# Replacements in a nanobody against a DUF357 domain-containing protein

Target, a DUF357 domain-containing protein from Euryarchaeota: MPAGCGAEIKPPEDKGCQVRRRAEARASPAPCFSQNSSEGKLEADLLSETVKWQKKAQDLYDNISGEDEFLENVSAYIRDCQYFLDRGDLIRAFEAIIWAWAWMEIGLHKGLLRQKA

Starting nanobody: QVQLVESGGGLVQAGGSLRLSCAASGFTSSSNAMGWYRQAPGKEREFVAAININIGSAYYADSVKGRFTISRDNAKNTVYLQMNSLKPEDTAVYYCAVGGSWARLDLGEGVYWGQGTQVTVSS

A model of the two together, with the target as the first chain:
């Protein structure tokens, strides 16, 4: 039941992990131990989510109109998503596309953007 | 129109530090990326660092990572480049740049440039 290895009641290495949150215990308690598979799964998940949101954002962007400044910002973030994807920087790519989505949601909510008919 | 005013360049010994500033005016809120390029004599202009002014995310060329830090003061529309552990290879004219996106800034498309400030690192 311990929780993580590693604390300081830290038994040496073998039980050494820090407490895992209980629900989070399976959150890959061995990323450094099974590093390739844990890192590979996180990377694949991030790529999959980024591509999914990229398509959603592009589809929404193609169907809105409104204030030029908001449209320019959205367009810039969508372009930067692909820029970072091309360079393998999944974190910046995901940041960019979520910001594009957020700008569109805020713009639609505040009436600065509108859906096209 | 967009104006970029760079300052902070100068002569410094290797291992020293300098802080560059770039104040922007006349730019709209759709100008989302600001950064720094440099050009040494006989070389092409190269990317140094940039920051997205809305997200706050920064990106660095490998040659300066860990030594240079870019930051922004949104209230002053000013971007700073803190340069530590300077090497003679950092000698160049440093240009501030502003563009609508990271991709555009990297590609030099629709980018506004400052006049440049000389940084000289002596051995």
């Amino acid at each position: 039941m311990p929780a993580g290895c590693g604390a300081e009641i830290k038994p040496p290495e073998d039980k050494g992990c820090q407490v895992r949150r209980r629900a989070e215990a399976r959150a890959s308690p061995a990323p450094c131990f099974s590093q390739n598979s844990s890192e590979g799964k996180l990377e694949a998940d991030l790529l999959s989510e980024t591509v999914k949101w990229q398509k959603k954002a592009q589809d929404l962007y193609d169907n809105i109109s409104g204030e030029d400044e908001f449209l320019e910002n959205v367009s810039a973030y969508i372009r930067d998503c692909q820029y970072f994807l091309d360079r393998g920087d999944l974190i910046r790519a995901f940041e960019a596309i979520i910001w594009a989505w957020a700008w569109m949601e805020i713009g639609l909510h505040k009436g600065l953007l509108r859906q096209k008919a | 129109q967009v104006q970029l005013v760079e300052s902070g360049g100068g002569l410094v010994q290797a291992g020293g530090s300098l802080r560059l500033s770039c104040a922007a005016s006349g730019f709209t809120s759709s100008s989302n990326a600001m950064g720094w390029y440099r050009q040494a004599p006989g070389k092409e202009r190269e990317f140094v660092a940039a920051i997205n002014i809305n997200i706050g995310s920064a990106y660095y060329a490998d040659s300066v990572k860990g030594r240079f830090t870019i930051s922004r003061d949104n209230a002053k529309n000013t971007v700073y480049l803190q340069m530590n552990s300077l090497k003679p290879e950092d000698t160049a004219v440093y240009y501030c740049a502003v563009g609508g996106s990271w991709a555009r800034l990297d590609l030099g498309e629709g980018v506004y440039w400052g006049q440049g400030t000389q940084v000289t690192v002596s051995s």

The site lay on the target's helices. The binder's CDR1 reached target E69 and N73, CDR2 met target Y77, E95 and W99, and CDR3 lay across target A76, R79, D80, Y83, F84 and R87. Numbering is sequential along each chain and follows no antibody scheme.

Nothing was measured in a lab: the structures were predicted, and every outcome was computed. Each variant was built on the running best, initially the starting nanobody, and compared with it.

## Variant 1: N32Y/S57I

Binder N32 hydrogen-bonded to target N73, and binder S57 to target E95. The variant underperformed in silico and yielded no reliable pose. Both replacements put larger, more hydrophobic groups where small polar ones had bonded, so either may have been responsible.

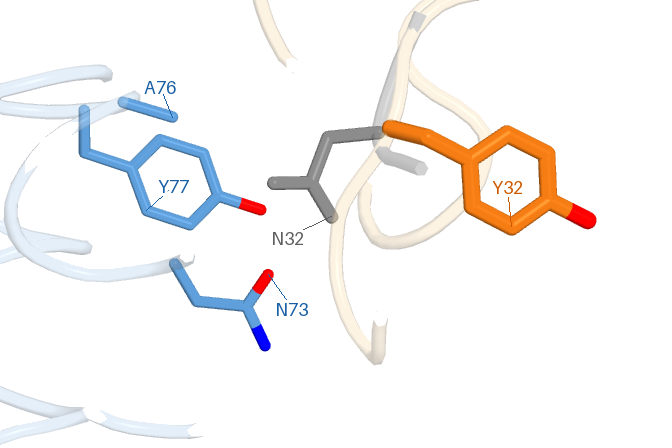
N32Y laid onto the earlier design's pose near target N73, A76 and Y77, with the old side chain gray, the new one orange and target residues blue. Dashes in these pictures mark polar contacts in a single prediction; the text follows the consensus of the predictions, so the two can differ.

## Variant 2: A103E/R104Q

Binder A103 rested against target R79 and Y83 and bonded to D80 through its backbone, while binder R104 sat near the like-charged R79. The modelled interaction was essentially unchanged. E103 kept the backbone bond and formed a salt bridge with target R79, and Q104 made no lasting contact. The seemingly better charge match earned nothing, and the pair was not kept.

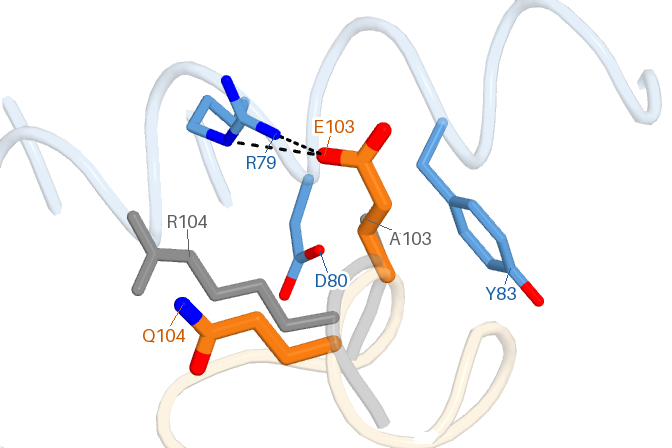
A103E/R104Q beside target R79, D80 and Y83.

## Variant 3: N52S/Y59F

In CDR2, N52 hydrogen-bonded to target Y77, and Y59 grazed target D89. The calculation disfavored this variant, which could not be placed with confidence. Serine may have been too short to reach the target's Y77, although loss of the binder's Y59 hydroxyl could also have mattered.

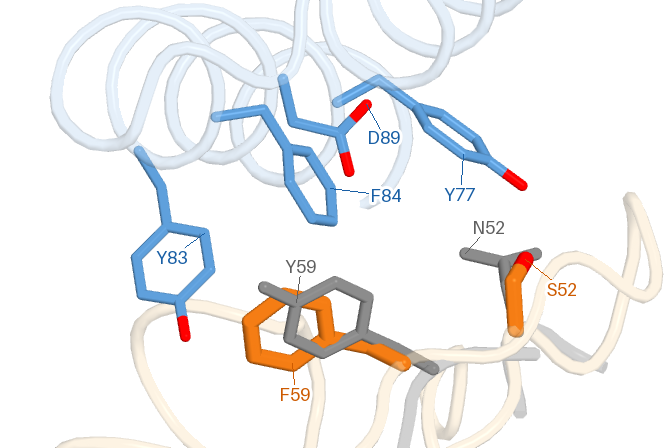
N52S/Y59F with target Y77, Y83, F84 and D89.

## Variant 4: G100R/S101G

At the start of CDR3, G100 only brushed target A76, while S101 packed against it. The modelled interaction got stronger, and this variant became the running best.

R100 formed a salt bridge with target E69 and lay against E72, a plausible match of a positive side chain to an acidic patch. G101 made only light contact. Binder T28 and S30 took over from S29 in bonding to target E69, and binder D106 lost its salt bridge with target R87. The gain may have owed something to this rearrangement.

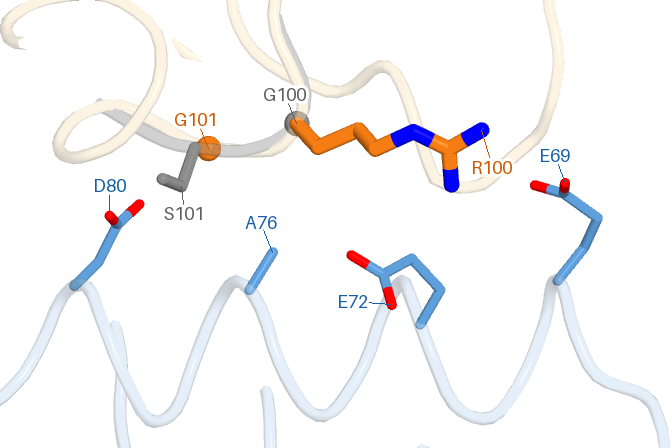
G100R/S101G near target E69, E72, A76 and D80, with the old binder laid onto the new pose.

## Variant 5: R100P/W102I

Binder R100 paired with target E69. Binder W102 packed against target Y83 and F84, hydrogen-bonded to Y83, and bonded to D80 through its backbone. The variant performed about equally in silico and was not kept.

I102 preserved the backbone bond and the packing, suggesting that another hydrophobic side chain could serve. P100 made little contact, and binder T28 and S30 lost their bonds to target E69. The salt bridge was apparently dispensable in this combination.

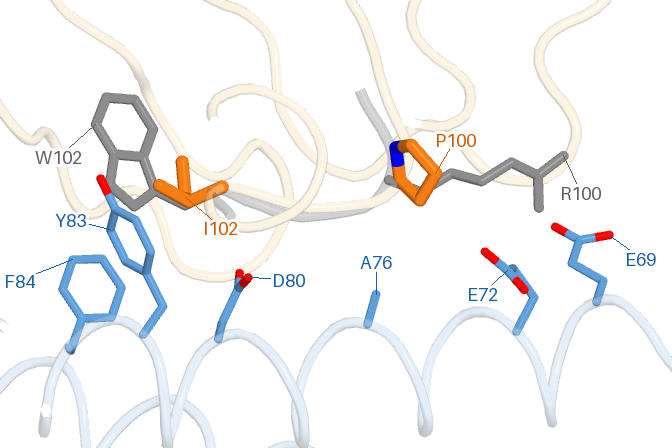
R100P/W102I with target E69, E72, A76, D80, Y83 and F84.

## Variant 6: S30N/Y59H

Binder S30 hydrogen-bonded to target E69 and fitted against E72 and N73, while binder Y59 now lay on target F84 and R92. This variant was expected to be a weaker binder. N30 touched target E69 without bonding to it, and H59 had no stable contact. New salt bridges from binder R100 and D106 did not compensate, perhaps because close packing had been lost in two loops.

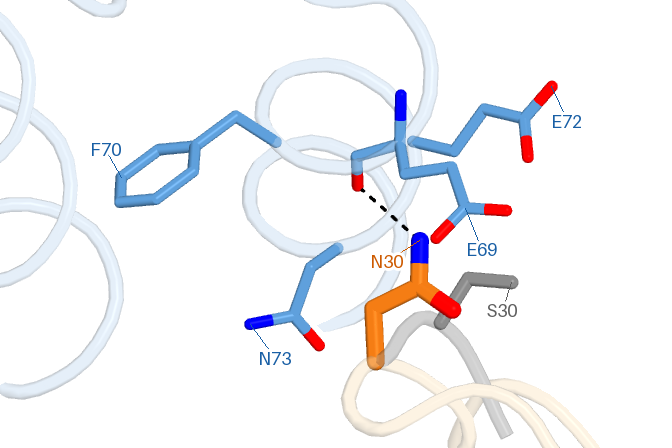
S30N near target E69, F70, E72 and N73, with the old binder laid onto the new pose.

## Variant 7: T28V/R104K

Binder T28 hydrogen-bonded to target E69. Binder R104, still alongside target R79, had a salt bridge with E72 in the running best. The modelled interaction got much weaker.

V28, which lacks threonine's hydroxyl, lost steady contact. K104 stayed near the target's positive R79 without bridging to E72, possibly leaving repulsion with nothing to offset it. The T28 bond had vanished harmlessly in variant 5, so its loss alone seems an incomplete explanation.

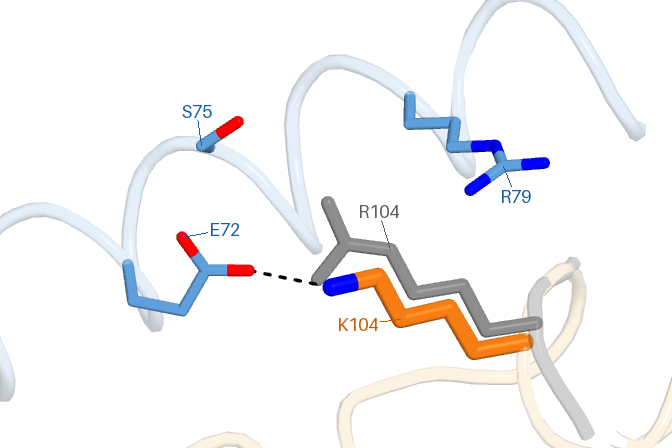
R104K beside target E72, S75 and R79.

## Variant 8: I55L/G101V

Binder I55 nestled against target Y77, E95 and W99, and binder G101 skimmed target A76 and D80. The calculation strongly disfavored the pair and gave no dependable pose. Valine may have crowded a spot previously held by glycine or serine, or leucine may have fitted the aromatic patch poorly.

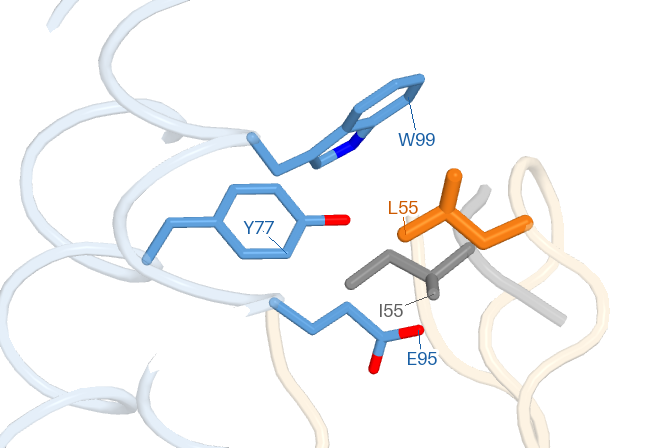
I55L beside target Y77, E95 and W99.

## Variant 9: G101S/W102Y

Binder G101 lay lightly over target A76 and D80, next to binder W102 on target Y83 and F84. Predicted binding stayed about level, and the running best was retained. S101 packed against target A76 and hydrogen-bonded to D80, while Y102 kept the backbone bond and aromatic packing. CDR1 traded bonds to target E69 for one to N73. A small residue followed by a hydrophobic one seemed sufficient here.

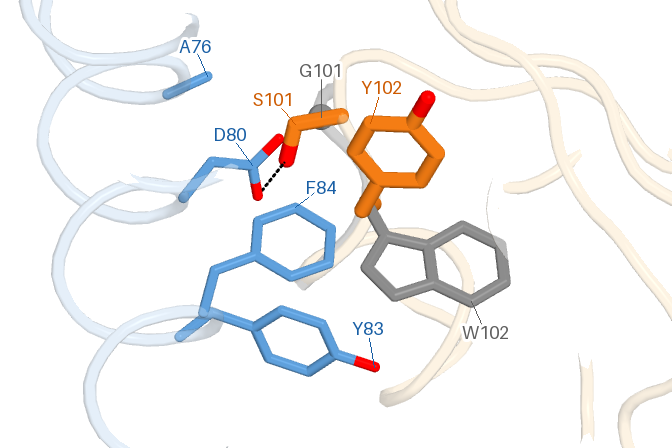
G101S/W102Y with target A76, D80, Y83 and F84.

## Variant 10: S29T/D106A

Binder S29 made only glancing contact with target E69 and N73. Binder D106 both packed against and hydrogen-bonded to target Y83. The variant outperformed the running best by a wide margin in silico and took its place.

T29 packed against target N73 and W103, and A106 remained on target Y83. Binder Y59 also settled onto that ring as binder W102 left it. Threonine's extra methyl may have filled a gap, and alanine removed a charge that had already lost its salt bridge. Their contributions could not be separated.

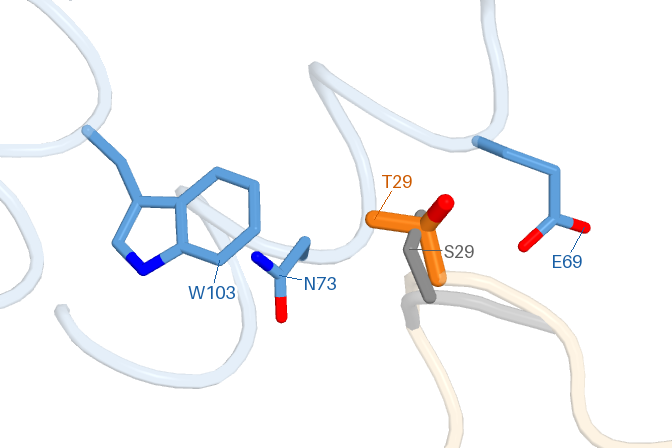
S29T beside target E69, N73 and W103.

## Variant 11: R100I/L107I

Binder R100 met target E69 and E72, and binder L107 rested on target Y83. The result was expected to be a much weaker binder. The pose shifted: I100 kept only packing against target E72, and I107 left Y83 for a faint contact with R79. Since proline had been tolerated at 100, lost charge alone was an unlikely cause. Branching close to the backbone may have distorted CDR3.

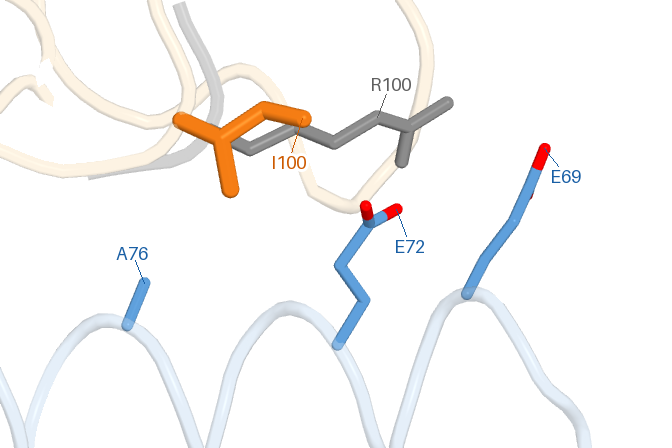
R100I near target E69, E72 and A76.

## Variant 12: Y59E/R104N

Binder Y59 covered target Y83 and F84, while binder R104 bridged to target E72 and lay along R79. The variant underperformed badly in silico.

E59 bonded to the backbone of target A7 and sat near the like-charged D89. N104 scarcely reached target R79. Lost aromatic packing, acid repulsion and the missing salt bridge could each have contributed. Glutamine had been tolerated at 104, but in a design without that bridge.

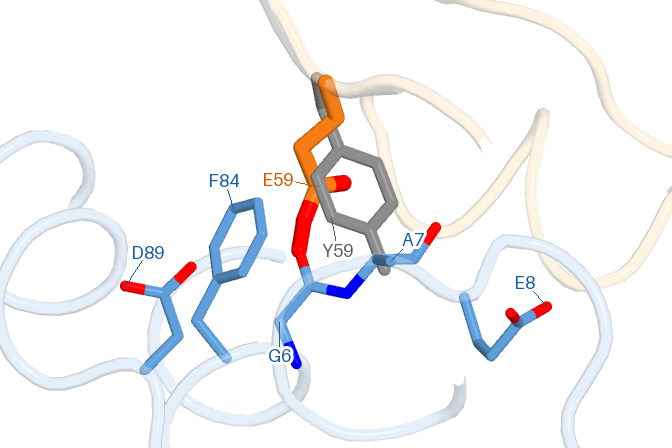
Y59E near target G6, A7, E8, F84 and D89, with the old binder laid onto the new pose.

## Variant 13: T29L/S31M

Binder T29 packed against target N73 and W103, whereas binder S31 had no persistent contact. The calculation favored this variant, and it became the running best. L29 kept both contacts and added target F70, and binder Y59 gained a hydrogen bond to target Y83. M31 still made no steady contact, so leucine filling an aromatic patch was the likelier explanation, though it was not tested alone.

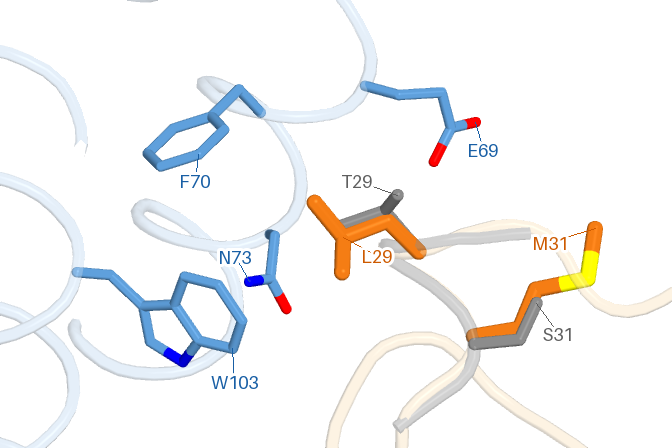
T29L/S31M with target E69, F70, N73 and W103.

## Variant 14: Y59R/G101T

Binder Y59 bonded to target Y83 and packed against it and F84, while binder G101 just reached target A76 and D80. The modelled interaction got far weaker, with no trustworthy pose. Arginine may have been a poor substitute for the ring, and threonine, branched like valine, may have been too bulky at 101.

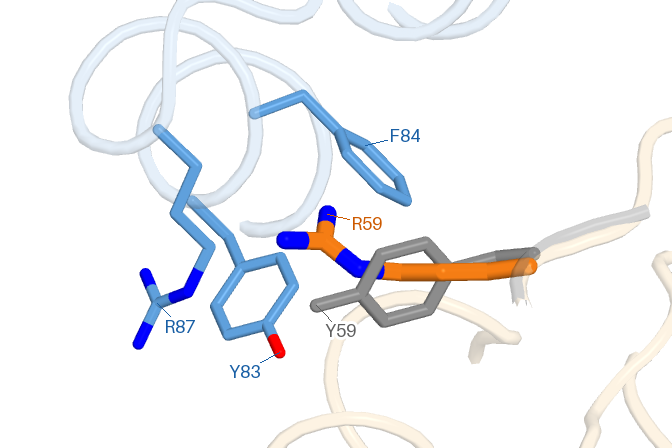
Y59R laid onto the earlier design's pose near target Y83, F84 and R87.

## Variant 15: S30N/W102N

Binder S30 bonded to target E69 through both backbone and side chain. Binder W102 packed against target D80, F84 and R92. The variant was heavily disfavored by the calculation.

N30 bonded to target E72 instead, and binder T28 lost its hold on E69. N102 kept the backbone bond to target D80 but packed only against F84. Isoleucine and tyrosine had been tolerated at 102, so lost hydrophobic bulk probably added to any cost of S30N.

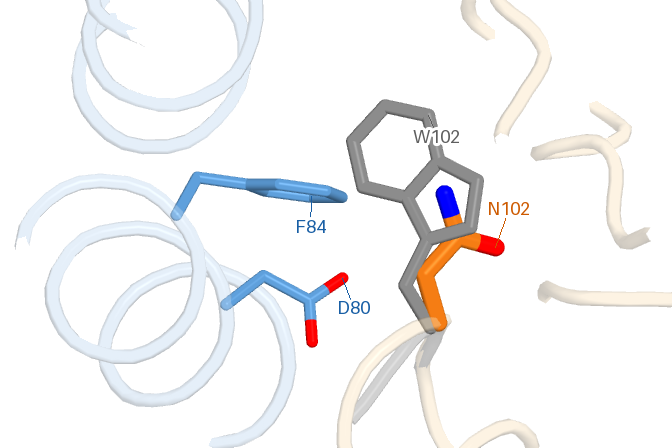
W102N near target D80 and F84, with the old binder laid onto the new pose.

## Variant 16: N32Y/A103D

Binder N32 bonded to target N73 and touched Y77, and binder A103 fitted against target R79, D80 and Y83. This variant was expected to be a far weaker binder, and its pose was uncertain. Tyrosine may have been too large at 32, consistent with variant 1. Glutamate had been tolerated at 103, but the shorter aspartate might have held its charge nearer target D80.

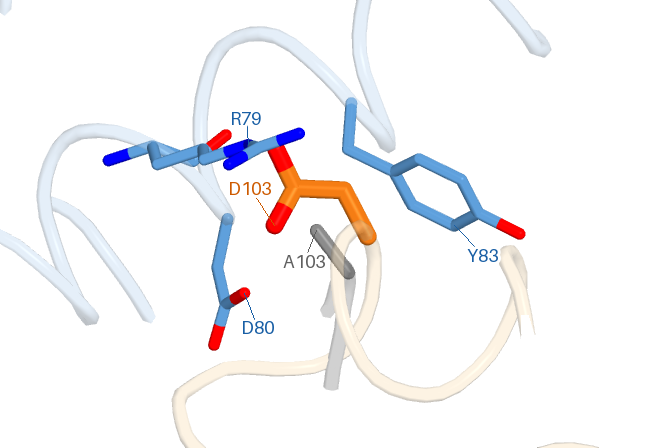
A103D laid onto the earlier design's pose near target R79, D80 and Y83.

## Variant 17: I55L/S57H

Binder I55 contacted target Y77, E95 and W99, and binder S57 hydrogen-bonded to target R92 and E95. The pair fell far short of the running best in silico. L55 retained only target W99, and H57 bonded to E95 but no longer to R92. Binder N52 and Y59 also lost packing, suggesting that the altered shapes had unsettled much of CDR2.

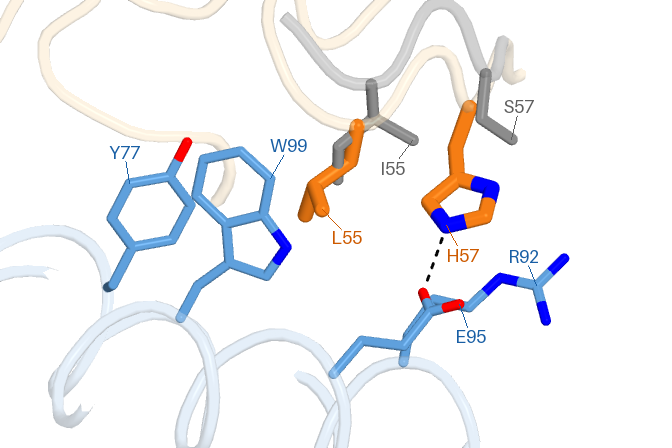
I55L/S57H near target Y77, R92, E95 and W99, with the old binder laid onto the new pose.

## Variant 18: S57T/R100Y

Binder S57 linked target R92 and E95, and binder R100 paired with target E69. The modelled interaction got weaker. T57 touched both of serine's partners but bonded only to E95. Y100 left the acidic patch and made a backbone hydrogen bond with target R79, which lost its salt bridge to binder E109. Either disruption could have explained the decline.

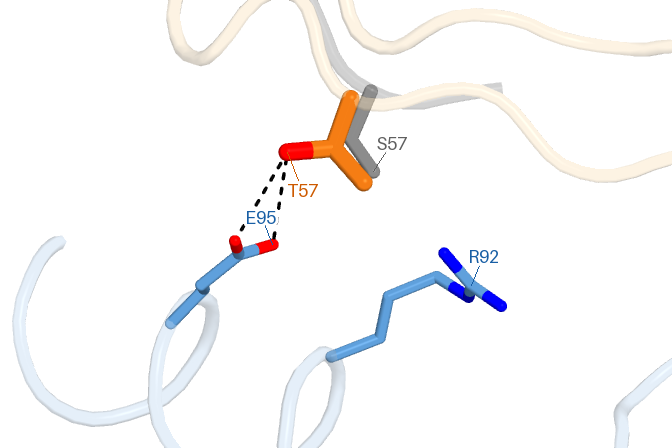
S57T beside target R92 and E95.

## The resulting design

Variant 13 was the overall best, carrying S29L/S31M/G100R/S101G/D106A relative to the start. It was expected to be a much stronger binder than the starting nanobody, and its interface was predicted with confidence.

Final sequence: QVQLVESGGGLVQAGGSLRLSCAASGFTLSMNAMGWYRQAPGKEREFVAAININIGSAYYADSVKGRFTISRDNAKNTVYLQMNSLKPEDTAVYYCAVGRGWARLALGEGVYWGQGTQVTVSS

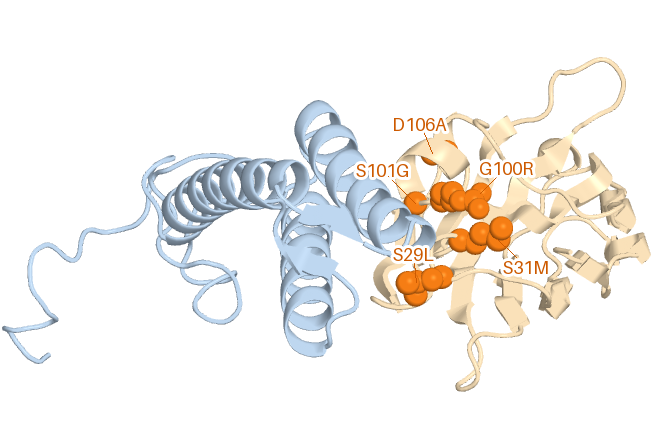
The final complex, with the target pale blue, the binder pale orange and side chains that differ from the start as orange spheres.

## What this target wants from a binder

All replacements came in pairs, so preferences at single positions are inferences. In CDR1, the predictions favored leucine at 29 against target F70, N73 and W103, flanked by the small hydroxyl-bearing T28 and S30 at target E69. The compact N32 served target N73.

In CDR2, they favored the original residues: N52 and N54 bonding to target Y77, I55 against target Y77 and W99, S57 between target R92 and E95, and Y59 on target Y83 and F84.

In CDR3, they favored glycine or serine at 101 and a sizeable hydrophobic residue at 102, with the backbone of 102 and 103 bonding to target D80. Alanine at 106 and leucine at 107 covered target Y83. Arginines at 100 and 104 suited target E69 and E72, although proline could stand in at 100 in one combination.

The calculation disfavored variants with larger residues at 30, 32 or 57, leucine at 55, branched residues at 101, asparagine at 102, or any tested replacement of Y59. Extra salt bridges did not reliably help, and the predictions generally favored keeping the close fit of all three loops.